# Nanobody design review: a DUF2141 domain-containing protein from Alteromonadales

Target sequence: MNKLQGLMFASMTLMATAAVADEGHELTVVVTGVSSAEGNIRAVLCQEDEQFPNVCEIRQVVPAAEGTVKIVFPDIPAGEYAFAAFHDANDDQRLNFSQNGMPAEGLIFSQDAMGRMGPPNFQDSAFELTDDQRILAAARYFE

Starting nanobody, numbered sequentially along the chain: QVQLQESGGGLVQAGGSLRLSCAASGNTSSTGYMGWYRQAPGKEREFVAAIFGDLGTGYADSVKGRFTISRDNAKNTVYLQMNSLKPEDTAVYYCASGFGRYWGQGTQVTVSS

Structure prediction before any mutation:
């Protein structure tokens, strides 16, 4: 008994689920108020499930310039992020501290989020990346 | 409110080593900055070392090359490895978070000659 079932063709829609990690946007962080062109700006871009600003996978280093510095992160998936950076003026690849224990170098956070009790948490600094995007962040110097 | 608990102090001979620990518990929103300070008898409290996430570490000139600060993020614990200790390192060592807004009780380090 040979019965052809109406094979449907394929309803197959192959839904190509684009992997989120395969679509990326360009984030430009425009850092303002940089005090000198000495050294570099060393930056991280952190996701919520990372330990902001301690352990973040995405990093950039760019030469410092007095006034304004642009930092470009290519190919960043859409999502929620926090940005942190410091002005490494003596180019020793370390955030230096003054003899009173305060940072001796400029600090930069997205949302200009530096708080009274120390560095901001992720939520204070968080912004949403949904397309190619520019954000502003001001450098802050402690003395 | 964050709570900071130091441990690891004690008596050691000059040239020796100690490792201090500072465990943070409670509200750890201030622990993105953690530092070590010390106060010797008759002196003002002075900065020793600090860690600020992946962005860096810093040291007072008097301890550079001898002391190392490190962090175990999973435990919210900061360490101070103190090598080549000198009598001048004798002090109460304090852990701090929040740029010095929150403090532990301190642990005594005594370096004998």
């Amino acid at each position: 008994m040979n019965k052809l079932q109406g094979l449907m063709f394929a309803s197959m829609t192959l839904m190509a689920t684009a992997a989120v990690a395969d679509e990326g946007h360009e984030l430009t962080v425009v850092v303002t108020g940089v005090s000198s062109a000495e050294g570099n700006i060393r930056a991280v871009l952190c996701q919520e499930d990372e330990q902001f600003p301690n352990v973040c996978e995405i990093r950039q280093v760019v030469p410092a310039a007095e006034g304004t510095v642009k930092i470009v992160f290519p190919d960043i998936p859409a999502g929620e992020y926090a940005f942190a950076a410091f002005h490494d003026a003596n180019d020793d690849q370390r955030l230096n501290f003054s003899q009173n224990g305060m940072p001796a170098e400029g600090l930069i956070f997205s949302q200009d989020a530096m708080g009274r009790m120390g560095p901001p948490n992720f939520q204070d600094s968080a912004f949403e990346l949904t397309d190619d995007q520019r954000i502003l962040a001001a450098a802050r110097y402690f003395e | 409110q964050v709570q900071l608990q130091e441990s690891g102090g004690g008596l050691v001979q000059a040239g020796g080593s100690l490792r201090l620990s500072c465990a943070a518990s409670g509200n750890t929103s201030s622990t993105g900055y953690m530092g070590w300070y010390r106060q010797a008898p008759g002196k003002e409290r002075e900065f020793v070392a600090a860690i600020f996430g992946d962005l860096g570490t810093g040291y007072a000139d008097s301890v550079k090359g001898r002391f190392t600060i490190s962090r175990d993020n999973a435990k919210n614990t900061v360490y101070l490895q103190m090598n080549s200790l000198k009598p001048e390192d004798t002090a109460v060592y304090y852990c701090a978070s929040g740029f010095g807004r929150y403090w532990g009780q301190g642990t005594q380090v005594t370096v004998s000659s």

All structures and outcomes here were predicted computationally, and none was measured in an experiment.

1. F52L, in CDR2, left the modelled interaction about as strong as that of the starting design, which remained the current lead. F52 had rested against target L95, F97, L107 and P119, whereas leucine reached only F97 and P119. A smaller hydrophobic side chain apparently sufficed here.

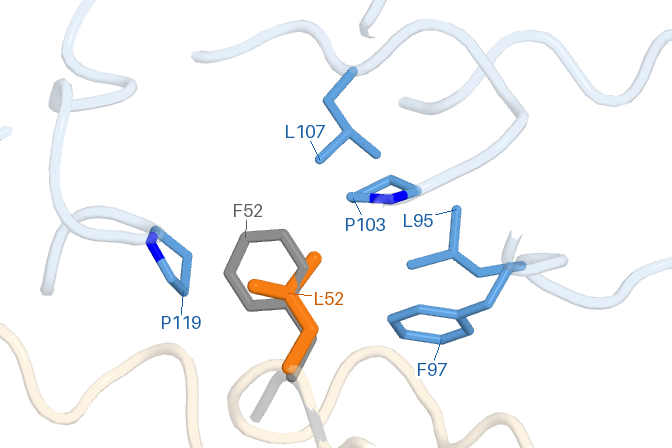
F52L near target L95, F97, L107 and P119, with the old binder overlaid on the new pose (old side chain gray, new orange, target residues blue). These views use one predicted model apiece and draw its polar contacts as dashes; the text goes by what most predictions agree on, which may be fewer bonds.

2. G32L, in CDR1, strengthened the modelled interaction, and this variant became the current lead. Glycine had only grazed target P119, while leucine lay against both P53 and P119, probably covering nonpolar proline surface that glycine could not. Elsewhere, binder Y59 gained a backbone hydrogen bond to target Q99, and binder R101 no longer sat close to the like charge of target R116.

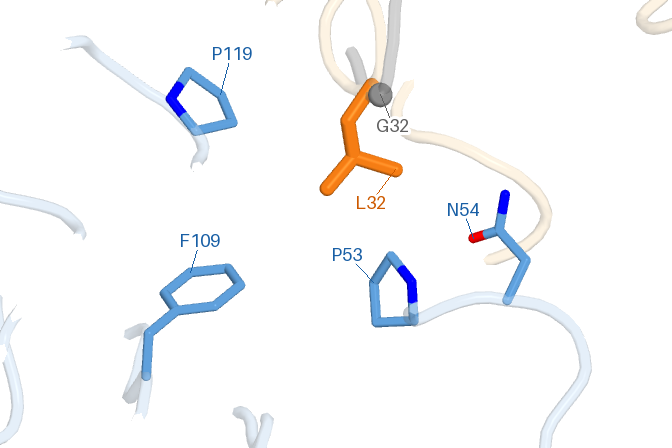
G32L beside target P53, N54, F109 and P119.

3. Combining L32Y in CDR1, G53Y in CDR2 and F99V in CDR3 made the modelled interaction much weaker. The variant could not be placed reliably, so its contacts were unknown. In the current lead, F99 sat among target M102, P103, L107, M114, P119 and F142. Valine may have underfilled that hydrophobic patch, or the tyrosines may have crowded the interface.

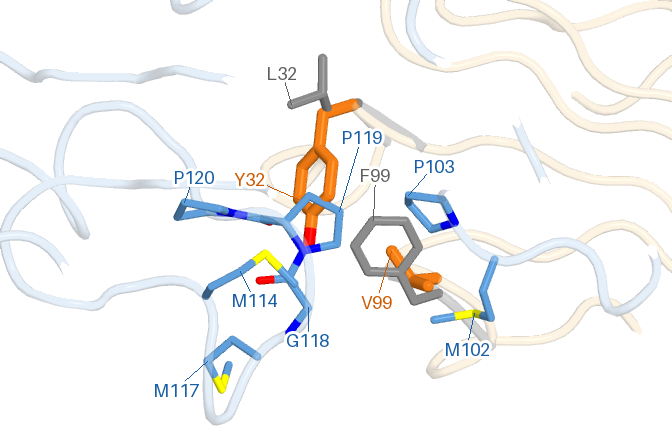
F99V and L32Y overlaid on the earlier design's pose, near target M102, M114 and P119.

4. With I51L in CDR2, the modelled interaction was essentially unchanged, and isoleucine stayed. Both isomers only brushed target F97, so moving the side-chain branch probably had little to act on.

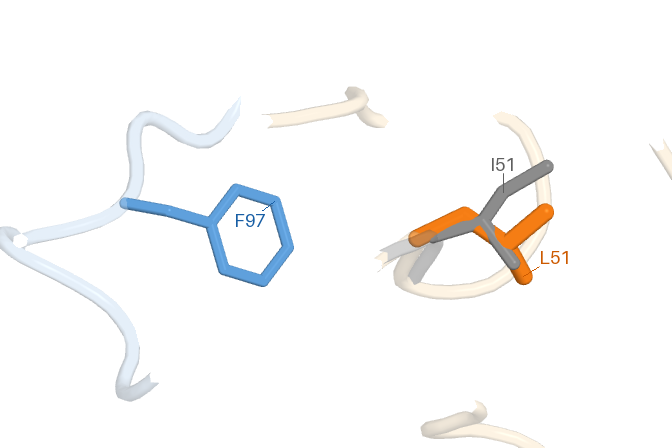
I51L beside target F97.

5. F52L and D54G in CDR2, together with F99Y in CDR3, weakened the modelled interaction and were dropped. L52 kept the hydrophobic partners of F52 and added target P119. G54 retained a backbone hydrogen bond to target N54 but lost the packing against it. Y99 exchanged target L107 and M114 for G118 and brought a hydroxyl into largely nonpolar surroundings, a plausible cost that this variant did not isolate.

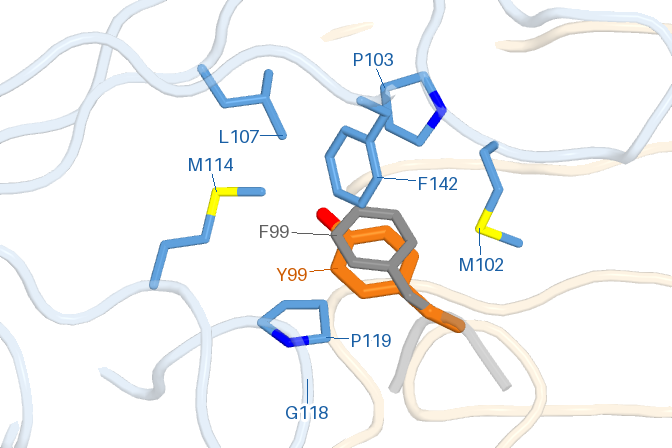
F99Y among target M102, P103, L107, M114 and F142.

6. The CDR2 substitution L55F made no appreciable difference to the modelled interaction, so the current lead stood. Leucine had leaned on target F86, whereas the ring also reached P53, A84, A85, L95 and L107, preserving the main-chain hydrogen bond with L95. Binder L32 and F52 both picked up target F109. The contacts did not explain why this broader packing brought no gain.

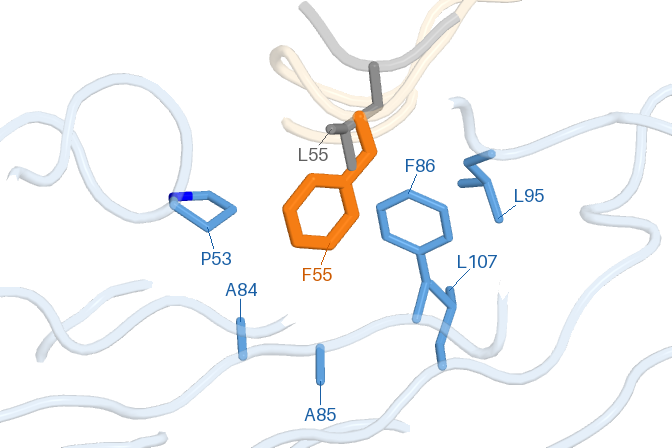
L55F with target P53, A84, A85, F86, L95 and L107.

7. After Y33W in CDR1, the modelled interaction held level, and tyrosine was retained. Both residues hydrogen-bonded to the backbone of target G101, as a phenol hydroxyl and an indole NH each can. Packing shifted from target F97 and G101 to M102 and P119, apparently an even trade.

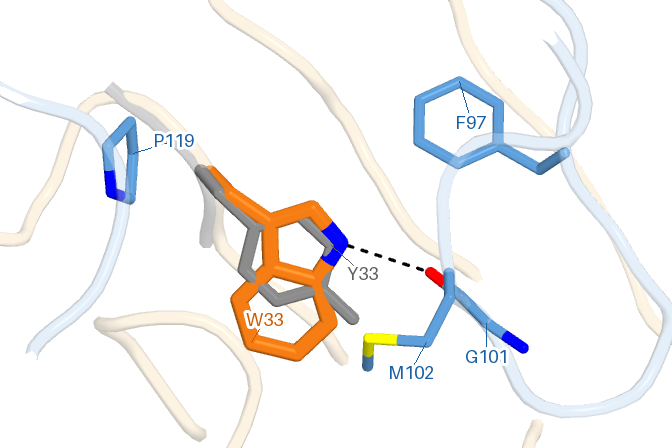
Y33W near target F97, G101, M102 and P119.

8. A variant carrying G53L in CDR2 with F99T and R101W in CDR3 had a far weaker modelled interaction and no dependable pose. Small, polar threonine would poorly replace a phenyl ring among the target's methionines and prolines. The variant also lost the arginine that had hydrogen-bonded to the backbone of target R116, and added bulk near target N54. Like variant 3, it changed both G53 and F99, leaving their roles entangled.

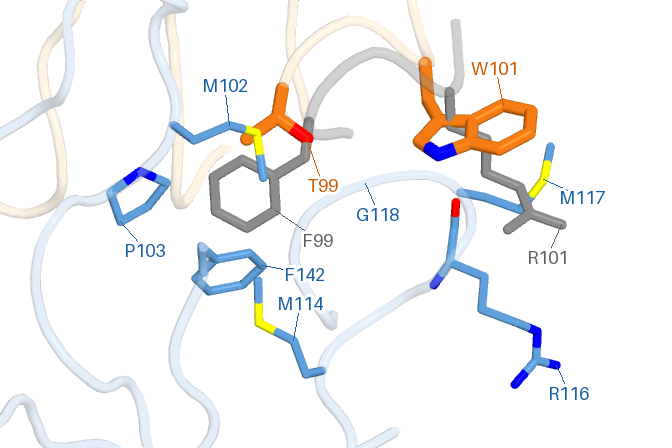
F99T and R101W with target M102, M114, R116, M117 and F142.

9. Y33R in CDR1, with D54G and T57E in CDR2, greatly weakened the modelled interaction. No trustworthy pose emerged. Y33 had supplied a ring against target F97 and G101 as well as its hydrogen bond, and a flexible, charged arginine may have been unable to do both jobs. The changes beside target N54 and R94 could also have contributed.

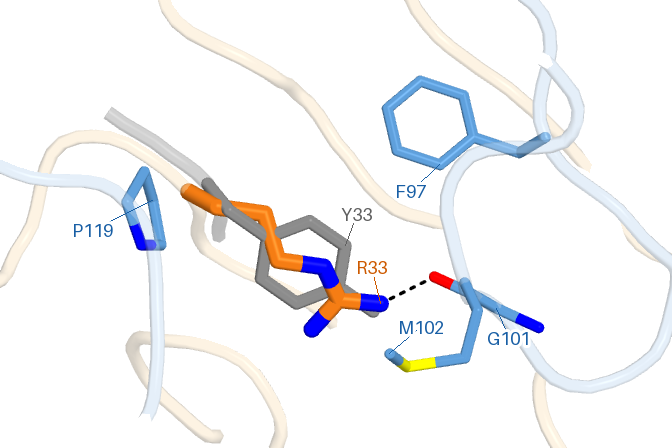
Y33R with target F97, G101, M102 and P119.

10. Y59F, in CDR2, neither strengthened nor weakened the modelled interaction noticeably and was not kept. The hydrogen bond to target Q99 ran through the backbone and survived removal of the hydroxyl. Binder Y33 gained a contact with target P119, without evident benefit.

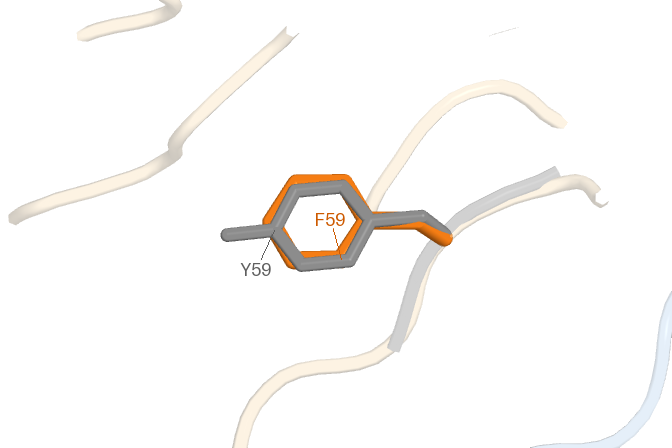
Y59F, with no target residue near enough to be drawn.

11. F52L and T57S in CDR2, plus Y102R in CDR3, left the modelled interaction about where it was, and none was carried forward. L52 held target L95 and F97 but lost L107, while binder Y33 again reached target P119. S57 stayed marginal, and R102 made no consistent contact where tyrosine had skimmed target M117. Positions 57 and 102 probably had little to lose.

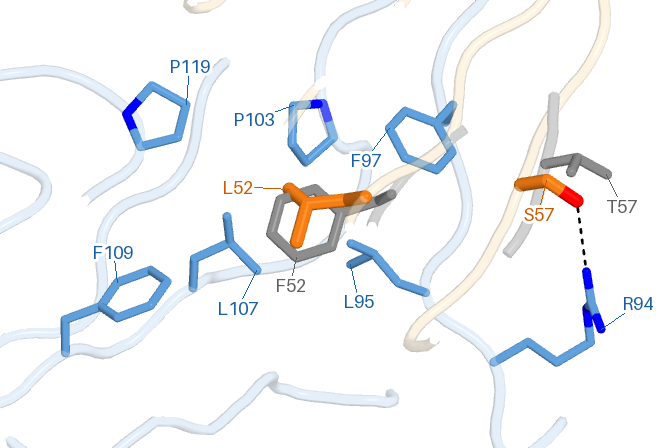
F52L and T57S near target R94, L95, F97 and L107.

12. On its own, F99Y in CDR3 made the modelled interaction weaker, so phenylalanine stayed. Tyrosine kept target M102, P103, M114, P119 and F142, trading L107 for G118. With such similar contacts, the likely penalty was placing a polar hydroxyl in a hydrophobic site with no compensating hydrogen bond. This substitution could also have accounted for the loss in variant 5.

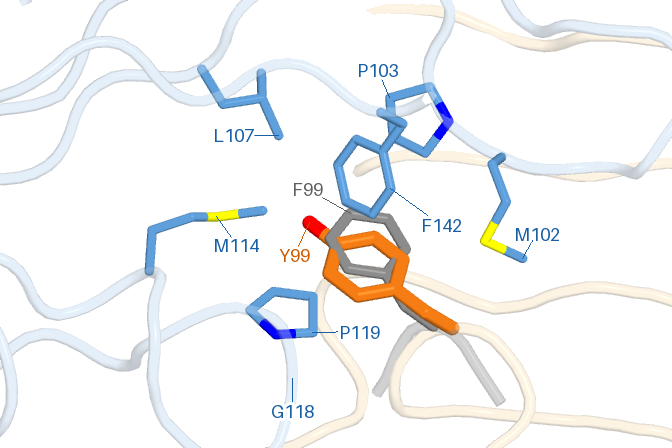
F99Y with target M102, L107, M114, G118, P119 and F142.

13. S29G, in CDR1, had no clear effect on the modelled interaction and was set aside. Serine made only glancing contact with target P119 and N121, and glycine added an equally faint one with P120, as expected at the rim of an interface.

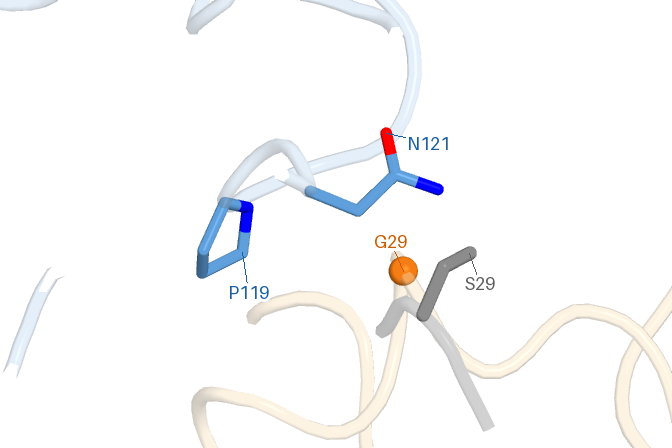
S29G beside target P119 and N121.

14. When D54G, L55F and T57E were combined in CDR2, the modelled interaction grew stronger, and the variant became the current lead. F55 spread from target F86 to P53, A84, A85, L95 and L107, and the backbone hydrogen bonds to target N54 and L95 persisted. Binder L32 and F52 gained target F109, and binder Y33 gained target P119. E57 only lightly touched target R94, although their charges were complementary. Since L55F alone had been neutral, glycine may have helped the loop seat the ring, or glutamate may have added attraction; no single substitution could be credited. D54G and T57E had also appeared in variant 9, which pointed to Y33R as the likelier problem there.

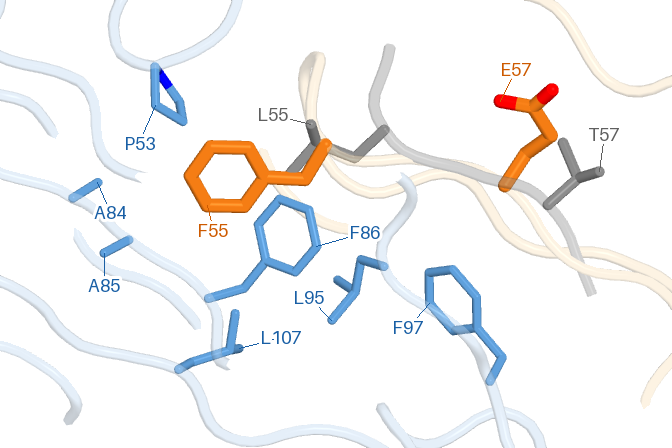
L55F and T57E with target P53, A84, F86, L95, F97 and L107.

15. S30G, in CDR1, gave a stronger modelled interaction and was adopted into the current lead. Both residues merely grazed target P119, and binder L32 lost its packing on that proline, so the contacts did not explain the gain. Glycine may have allowed a more favorable loop conformation.

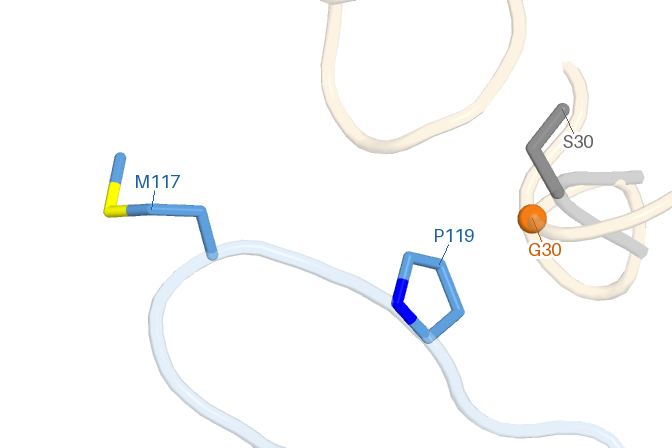
S30G near target M117 and P119.

16. Y33W in CDR1, F55L in CDR2 and F99L in CDR3 together weakened the modelled interaction and were not adopted. W33 kept the hydrogen bond to target G101. L55 held only target L95, giving up V44, P53, A84, A85, F86 and L107, while L99 lost target M114 and G118. Binder N73 also lost its hydrogen bond to target N54. Shrinking two aromatic side chains probably cost more than new packing by binder L32 and F52 recovered, though the substitutions were not separated.

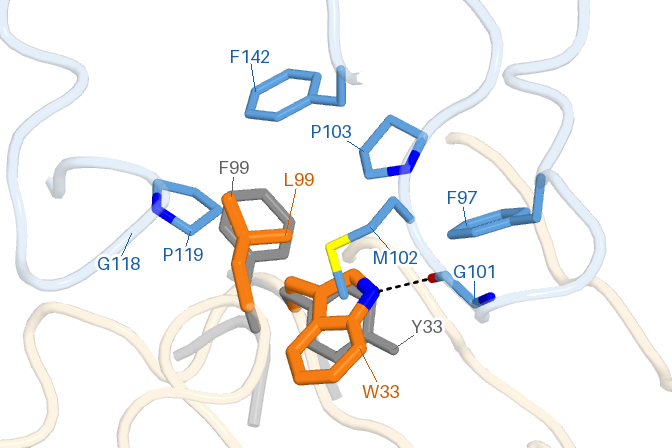
F99L and Y33W with target F97, G101, M102, P119 and F142.

The best design was variant 15, carrying S30G, G32L, D54G, L55F and T57E. Its modelled interaction was far stronger than that of the starting nanobody, and its confidently predicted interface included a salt bridge between binder E57 and target R94.

Final sequence: QVQLQESGGGLVQAGGSLRLSCAASGNTSGTLYMGWYRQAPGKEREFVAAIFGGFGEGYADSVKGRFTISRDNAKNTVYLQMNSLKPEDTAVYYCASGFGRYWGQGTQVTVSS

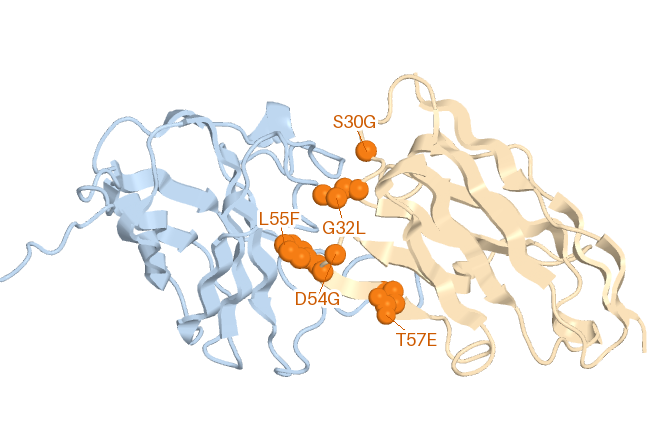
The final complex, with the target pale blue, the binder pale orange and side chains that differ from the start as orange spheres.

The predictions favored a binder that covered this target's nonpolar loops and strands with hydrophobic side chains. Phenylalanine was preferred at binder position 99, against target M102, P103, M114 and F142, and leucine improved on glycine at 32, beside target P53. Position 52 accepted phenylalanine or leucine near target F97, while position 33 suited an aromatic residue able to donate a hydrogen bond to target G101. Binder F55, reaching the target strand at A84 to F86, was favored in company with G54 and E57, and glycine was favored at 30. In the final model, binder Y37, F47, Y59 and D61 also held the target loop from Q99 to G101.

The predictions argued against tyrosine at 99 and, less directly, against combinations that shrank F99, put bulk at binder G53 or placed arginine at 33. The substitutions tried at 29, 51, 59 and 102 offered no predicted gain.